Mutating a minibinder against a Bacillus YgaB-like protein

The target, a YgaB-like protein or one domain of it: MMLDRFNVLVKEQMKTMEKLLLLQQEIERCQQMEKELKELQDIAGMENLESEMDEMRKKLKEIQKVFEAQTDEVIRTYQEQTGVKL

The starting binder: MEEEEERERRKRYLREKLEELKRLFQKAYEKLQKAEESGSSEEIIPFIDALIAIMMLIFAAFLAMEEFSDDADEIIRAIDEAIDAIEEVLR

Folding the sequences together gives this model.
């Protein structure tokens, strides 16, 4: 059975998942860097980095919403193509 | 102090689980593609189920990263059990 639309949606979701994981990893790297700046007592550096991390967390939430919507669409498409109700 | 360290440990654990879920997602998709190429329509269903379950687990992992206590532990246990089940399906 060919599931052309389902497979397209799954591939798009893989791209979104990769974005989520990379962004989460970058946030964690920045948190480690913030600890180093704290040890050096670089208050201005810490404030700049925290501002950047806040923007990344906001973007992460936006991408999480995209991922959730994609999951809903995948489920709807699966039900439509197979007649299976979830 | 202790809660901050526990939260950081939980985040590292969940990030490791997210990387595992990514690998399982890719594996499930590859198996689905092989099953579709072979024309085995009944063999695709377990792989589709695995893909949808993994999507839900990824969302649950991010939710657990935001929780501070017992709710996160319950989500983590559910994720671990589901990963074991998905690995059996994808074996």
């Amino acid at each position: 059975m060919m599931l052309d639309r389902f497979n397209v949606l799954v591939k798009e979701q893989m791209k979104t998942m990769e974005k989520l994981l990379l962004l989460q990893q970058e946030i964690e790297r920045c948190q480690q860097m913030e600890k180093e700046l704290k040890e050096l007592q670089d208050i201005a550096g810490m404030e700049n980095l925290e501002s950047e991390m806040d923007e990344m967390r906001k973007k992460l939430k936006e991408i999480q919403k995209v991922f959730e919507a994609q999951t809903d669409e995948v489920i709807r498409t699966y039900q439509e193509q197979t007649g299976v109700k979830l | 102090m202790e809660e901050e360290e526990e939260r950081e440990r939980r985040k590292r654990y969940l990030r490791e689980k997210l990387e595992e879920l990514k690998r399982l997602f890719q594996k499930a998709y590859e198996k689905l593609q092989k099953a579709e190429e072979s024309g085995s329509s009944e063999e695709i269903i377990p792989f589709i189920d695995a893909l949808i379950a993994i999507m839900m687990l990824i969302f649950a992992a991010f939710l657990a990263m935001e929780e501070f206590s017992d709710d996160a532990d319950e989500i983590i246990r559910a994720i671990d059990e589901a990963i074991d089940a998905i690995e059996e399906v994808l074996r």

The site is a mostly helical surface of the target. Binder helix 1 follows the target's Asn7, Val10, Met14, Met17 and Leu21, while helix 2 covers its Phe6, Phe67, Val74 and Tyr78 and reaches Leu20 and Gln64. All structures and binding effects here are computed, not measured. Each variant mutates the working design, the best binder so far.

1. With glutamate 19 to histidine and serine 41 to aspartate, the binder is predicted to track the working design closely. The old residues only graze the target's Leu21 and Met1, and their replacements make no lasting contact, so little seems at stake.

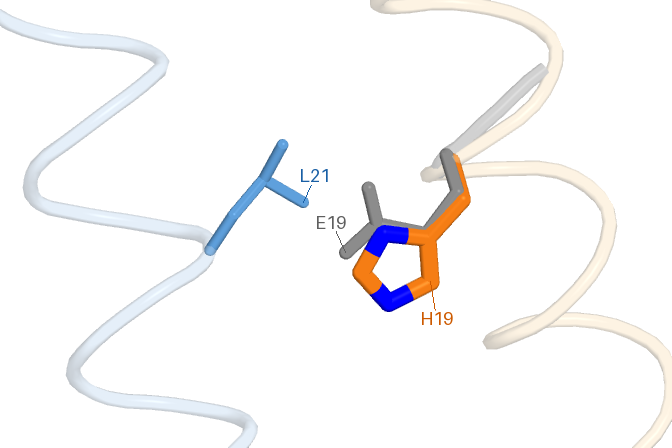
Glutamate 19 to histidine near target Leu21, with the old side chain gray, the new one orange and the target blue. Dashes in these pictures mark polar contacts in a single prediction; some don't hold up in repeat predictions, and the text doesn't count them.

2. The mutations are glutamine 33 to glutamate, glutamate 36 to leucine, phenylalanine 59 to tyrosine and phenylalanine 62 to glycine. The predicted hold is far looser. Both hydrogen bonds to target Asn7 disappear, as does the ring covering target Leu20, Gln24, Leu60 and Gln64. Binder Tyr59's new hydrogen bond to target Glu68 apparently cannot compensate.

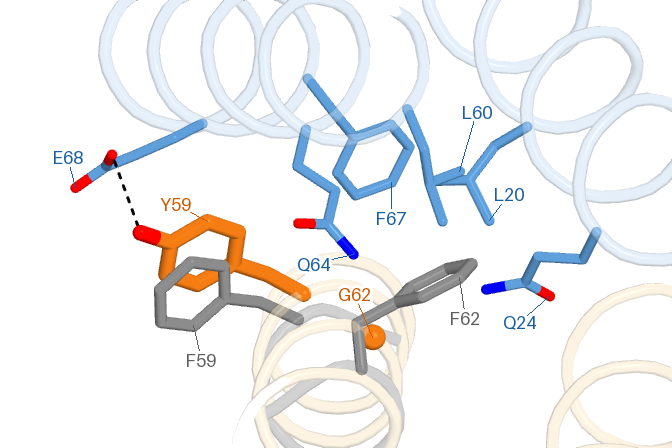
Phenylalanine 62 to glycine and phenylalanine 59 to tyrosine, with target Leu20, Gln64 and Glu68.

3. In predicted binding, combining glutamine 33 to tyrosine, isoleucine 48 to valine, leucine 51 to tyrosine and phenylalanine 62 to leucine is a large step backward. No reliable complex emerges. Tyrosine may crowd the space where binder Leu51 meets target Phe6 and Val10, but that is conjecture.

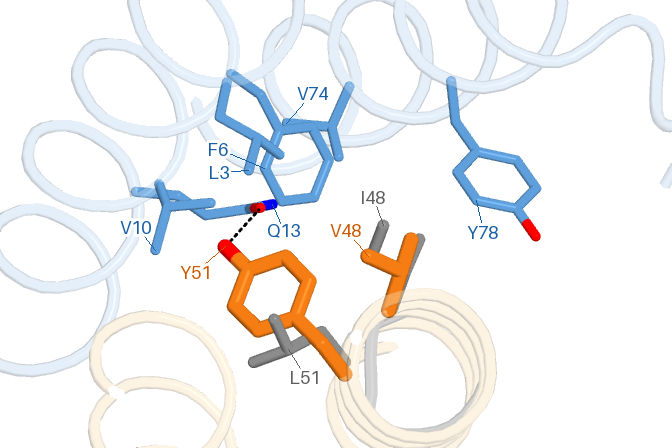
Leucine 51 to tyrosine and isoleucine 48 to valine, with target Phe6, Val10 and Tyr78.

4. Given glutamate 8 to lysine, lysine 22 to proline, isoleucine 48 to valine and methionine 55 to phenylalanine, the binder is expected to match the working design. Binder Phe55 trades target Thr71 and Val74 for Val10, remaining hydrophobic against Phe67. Binder Pro22 keeps only target Met17, and the contacts do not explain why a proline within the helix is tolerated.

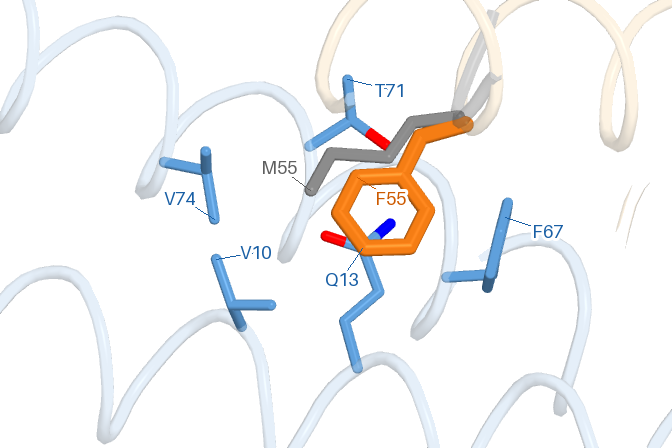
Methionine 55 to phenylalanine, with target Val10, Gln13 and Phe67.

5. Here we have just glutamate 8 to lysine and isoleucine 48 to valine. The computed hold is neither tighter nor looser. Binder Val48 still reaches target Phe6 and Tyr78, so isoleucine's extra carbon looks dispensable. Binder Lys8 approaches the like charge of target Lys35 without evident cost.

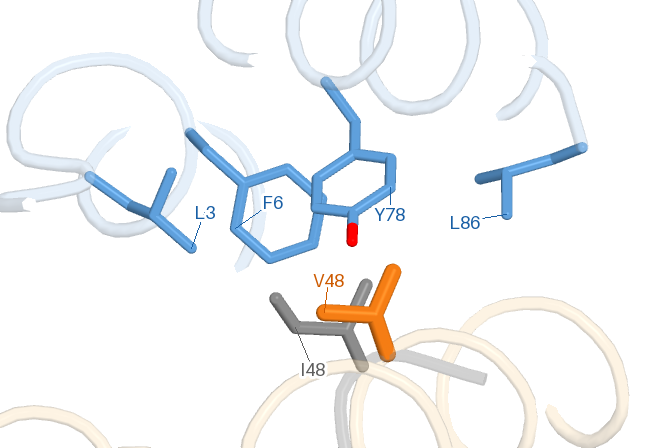
Isoleucine 48 to valine, with target Phe6 and Tyr78.

6. Pairing phenylalanine 25 to leucine with isoleucine 48 to valine is neither a predicted gain nor a loss. Binder Leu25 keeps target Met14 but releases Val10 and Met17. The binder's Met55 and Leu18 pick those up, perhaps covering the deficit.

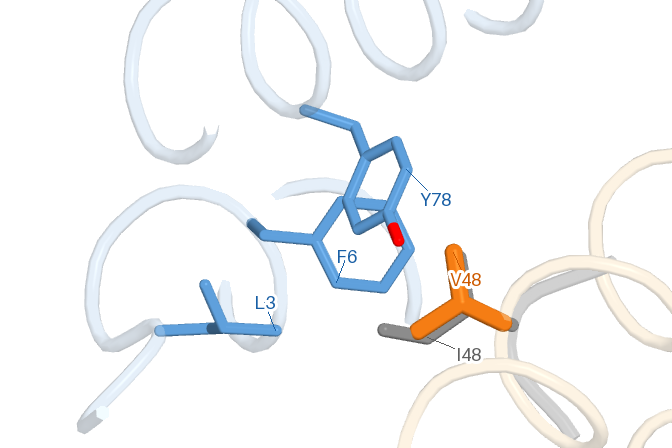
Isoleucine 48 to valine, with target Leu3, Phe6 and Tyr78.

7. With isoleucine 45 to glutamate, isoleucine 58 to leucine, phenylalanine 62 to asparagine and methionine 65 to lysine, the binder is predicted to underperform the working design. Binder Asn62 hydrogen-bonds to target Gln24, and binder Lys65 forms a salt bridge with target Glu28. These polar gains may not repay the hydrophobic cover lost with the ring.

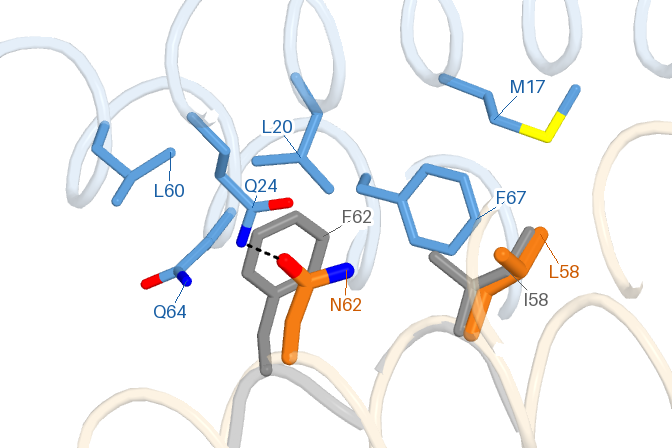
Phenylalanine 62 to asparagine and isoleucine 58 to leucine, with target Leu20, Gln24 and Phe67.

8. Next come tyrosine 29 to lysine and phenylalanine 59 to leucine. The modelled hold is much looser. Binder Tyr29 spans target Asn7, Val10, Lys11 and Met14, whereas lysine keeps only Met14 and pairs with target Glu18. Binder Leu59 retains target Glu68, so I suspect the missing tyrosine.

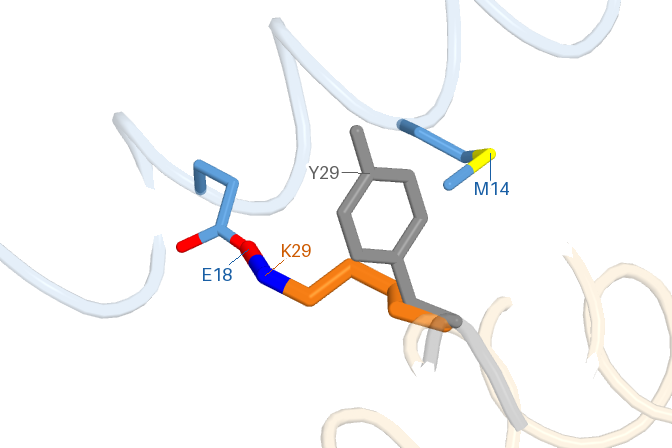
Tyrosine 29 to lysine near target Met14 and Glu18, with the old binder laid onto the new pose.

9. For predicted binding, glutamine 26 to lysine, isoleucine 48 to alanine, methionine 55 to glutamine and methionine 56 to leucine together mark a major setback. Binder Gln55 hydrogen-bonds to target Gln13 but abandons Phe67, Thr71 and Val74. A polar group probably suits this greasy patch poorly, and binder Lys26's salt bridge to target Glu18 brings no rescue.

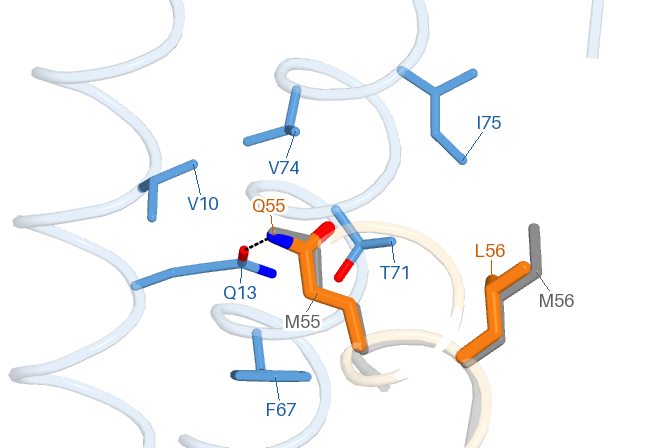
Methionine 55 to glutamine and methionine 56 to leucine, with target Gln13, Phe67 and Val74.

10. Carrying lysine 22 to phenylalanine and phenylalanine 59 to asparagine, the binder is predicted to outbind the working design. Binder Phe22 keeps target Met17, Glu18 and Leu21 and adds Met14, and aromatic rings generally sit well against methionines. Binder Asn59 still touches target Glu68. The credit cannot be divided, and both mutations enter the working design.

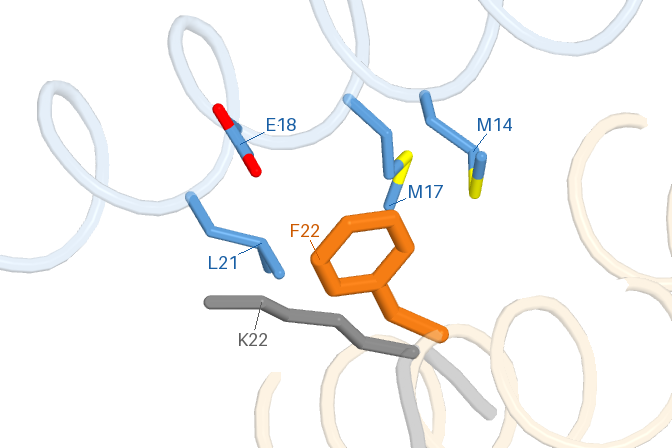
Lysine 22 to phenylalanine, with target Met14, Met17, Glu18 and Leu21.

11. The mutations are glutamate 36 to tyrosine and isoleucine 48 to tryptophan. The predicted hold is looser. Binder Tyr36 loses target Leu3 and the hydrogen bond to Asn7. Binder Trp48 reaches target Val74 and Leu86, but its bulk may displace neighbors, since binder Ile52 lets go of that leucine.

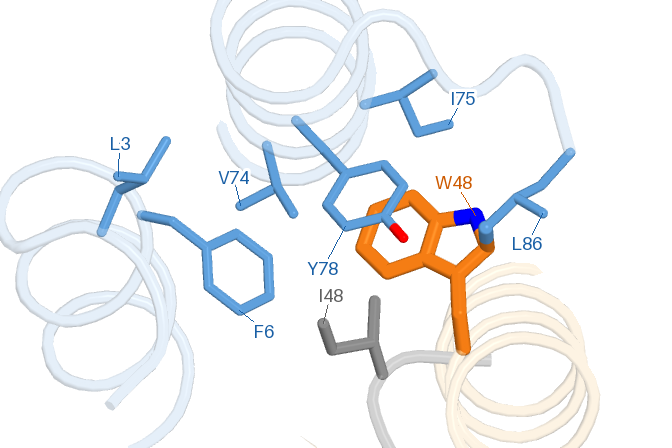
Isoleucine 48 to tryptophan, with target Phe6, Val74, Tyr78 and Leu86.

12. Together, glutamate 19 to asparagine, glutamine 33 to phenylalanine, methionine 55 to alanine and phenylalanine 62 to leucine leave computed binding about level. Binder Ala55 touches target Phe67 and Thr71, and binder Leu62 keeps target Leu20 and Gln64, so smaller nonpolar residues seem adequate. Binder Gln33's hydrogen bond to target Asn7 goes without obvious penalty.

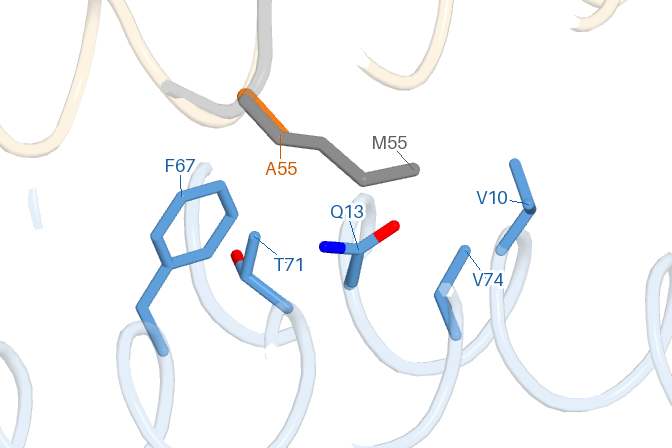
Methionine 55 to alanine, with target Phe67 and Thr71.

13. With glutamate 8 to arginine, glutamine 26 to arginine, leucine 32 to phenylalanine and isoleucine 58 to glutamate, the binder is expected to trail the working design. Binder Phe32 keeps target Phe6, though nearby binder Gln33 and Glu36 lose contacts. Binder Glu58 puts a charge against target Met17 and Phe67, where shedding water is probably costly.

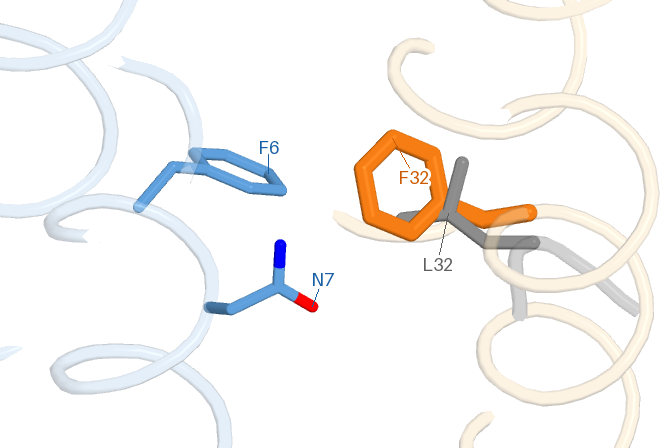
Leucine 32 to phenylalanine, with target Phe6 and Asn7.

14. Now take glutamate 36 to tyrosine, isoleucine 58 to valine, asparagine 59 to glutamate and phenylalanine 62 to leucine. The modelled hold is essentially unchanged. This time binder Tyr36 hydrogen-bonds to target Asn7, and binder Val58 preserves the nonpolar contacts. Binder Glu59 bonds to target Thr71, perhaps offsetting repulsion from target Glu68.

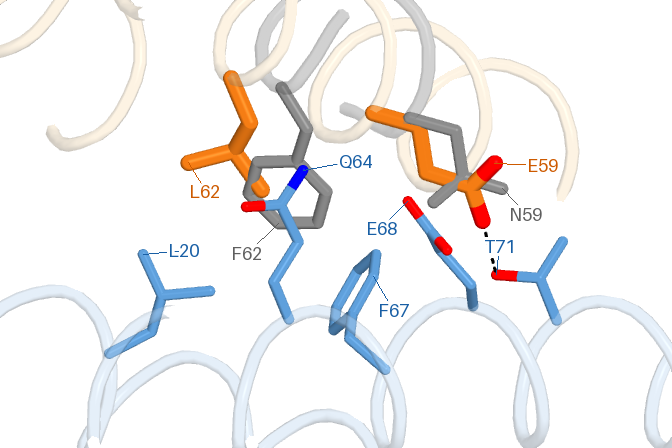
Phenylalanine 62 to leucine and asparagine 59 to glutamate, with target Leu20, Glu68 and Thr71.

15. In predicted binding, glutamate 8 to tyrosine, glutamate 19 to aspartate, phenylalanine 25 to glycine and isoleucine 44 to valine amount to a step backward. Binder Gly25 is the likeliest cause, as the other positions are peripheral here. It vacates the space against target Val10, Gln13 and Met14, and glycine tends to destabilize helices.

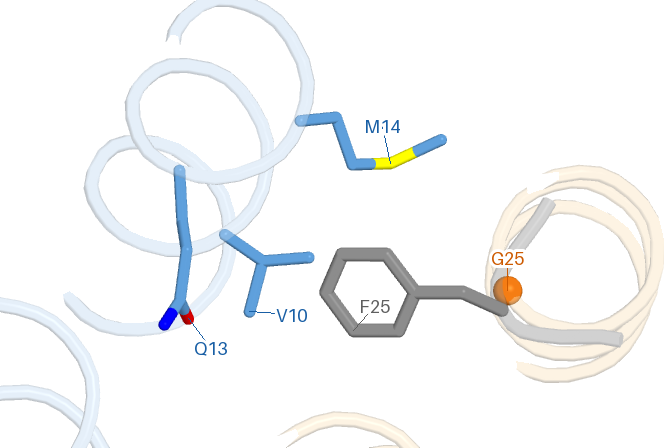
Phenylalanine 25 to glycine, with target Val10, Gln13 and Met14.

16. Given arginine 12 to glutamine, isoleucine 48 to alanine, aspartate 49 to glutamate and leucine 51 to isoleucine, the binder is predicted to surpass the working design. Binder Glu49, longer than the idle aspartate, hydrogen-bonds to target Tyr78 and touches Leu86. Binder Ile51 adds target Val10, while binder Ala48 still meets target Phe6 and Tyr78, possibly allowing closer packing. All four are carried forward.

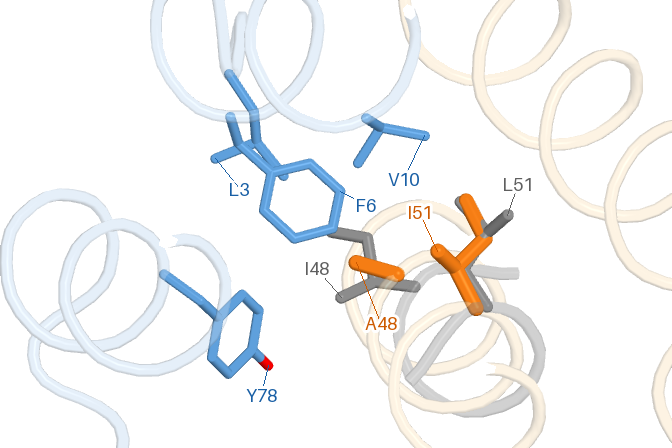
Isoleucine 48 to alanine and leucine 51 to isoleucine, with target Phe6, Val10 and Tyr78.

17. The mutations are arginine 15 to tyrosine, glutamate 19 to leucine, glutamate 36 to methionine and alanine 48 to leucine. The computed hold is looser, despite added packing on target Leu21. Binder Met36 cannot replace glutamate's hydrogen bonds to target Asn7 and the Leu3 backbone. Binder Leu48 may also act as a wedge, since binder Ile44 and Ile45 lose contacts.

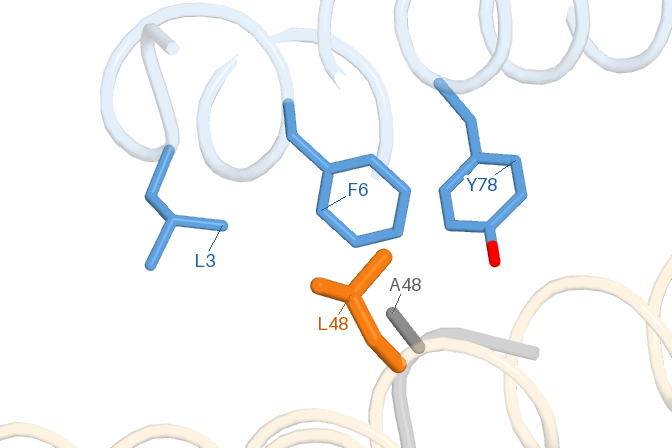
Alanine 48 to leucine, with target Leu3, Phe6 and Tyr78.

18. Combining tyrosine 29 to histidine, glutamate 36 to leucine, glutamate 49 to arginine and methionine 55 to histidine is a large step backward in predicted binding. There is no dependable pose to interpret, though all four replace well-connected residues, including the hydrogen-bond partners of the target's Leu3 backbone and Tyr78.

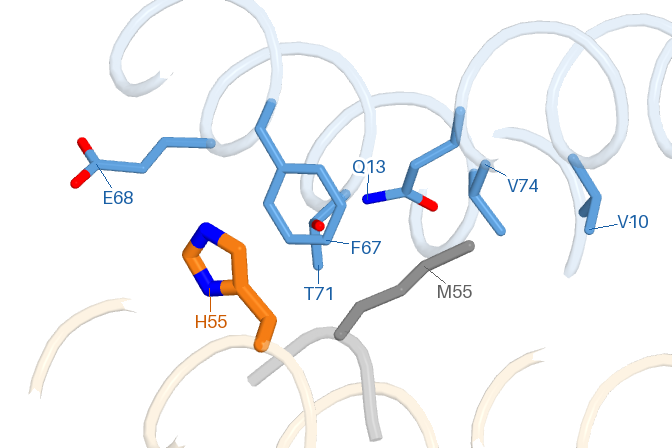
Methionine 55 to histidine, with target Val10, Phe67 and Val74.

19. With glutamate 19 to arginine and glutamate 66 to asparagine, the binder is expected to keep pace with the working design. Binder Arg19 gains a salt bridge to target Glu28, while position 66 swaps one with target Lys61 for a hydrogen bond to Gln64. These edge interactions may simply cancel.

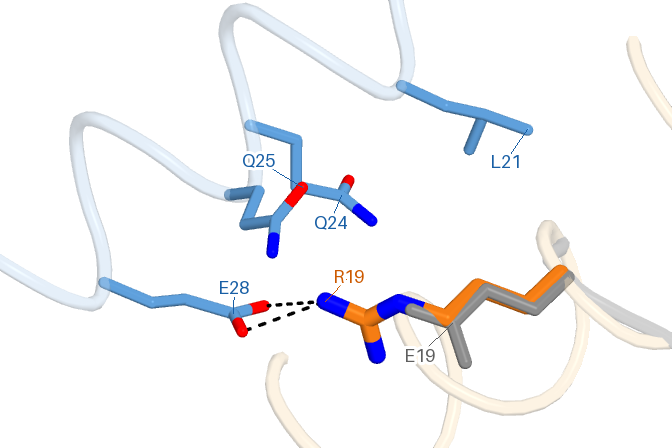
Glutamate 19 to arginine, with target Leu21, Gln25 and Glu28.

The best design overall is variant 16, which includes both mutations of variant 10 and has a confidently predicted interface: MEEEEERERRKQYLREKLEELFRLFQKAYEKLQKAEESGSSEEIIPFAEAIIAIMMLINAAFLAMEEFSDDADEIIRAIDEAIDAIEEVLR

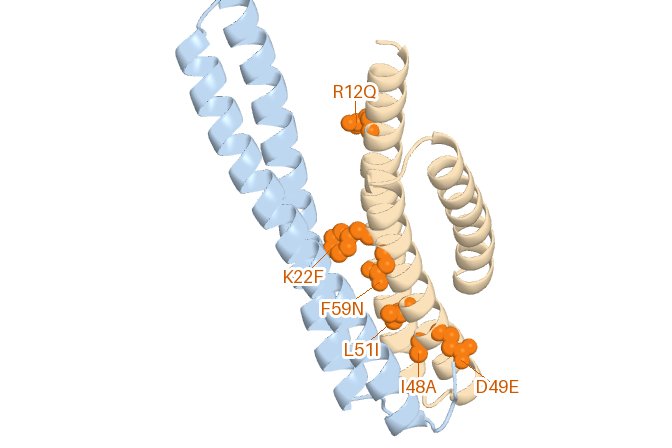
The final complex, with the target pale blue, the binder pale orange and side chains changed from the start as orange spheres.

So what does this target want? Mutations always came in groups, so individual preferences are inferences, but the predictions favor continuous nonpolar packing with a few well-placed hydrogen bonds. On binder helix 1, they favor phenylalanine at 22 and phenylalanine or leucine at 25, over the target's methionines, and tyrosine at 29. Position 36 does best when it hydrogen-bonds to target Asn7, as glutamate does.

On binder helix 2, they favor a small residue at 48, glutamate at 49 for target Tyr78, isoleucine at 51, and nonpolar side chains at 55, 58 and 62, with some latitude in size. Position 59 accepts polar residues. They disfavor glycine at 25 or 62, tryptophan or leucine at 48, polar groups at 55, 58 or 62, and giving up core packing for a peripheral salt bridge.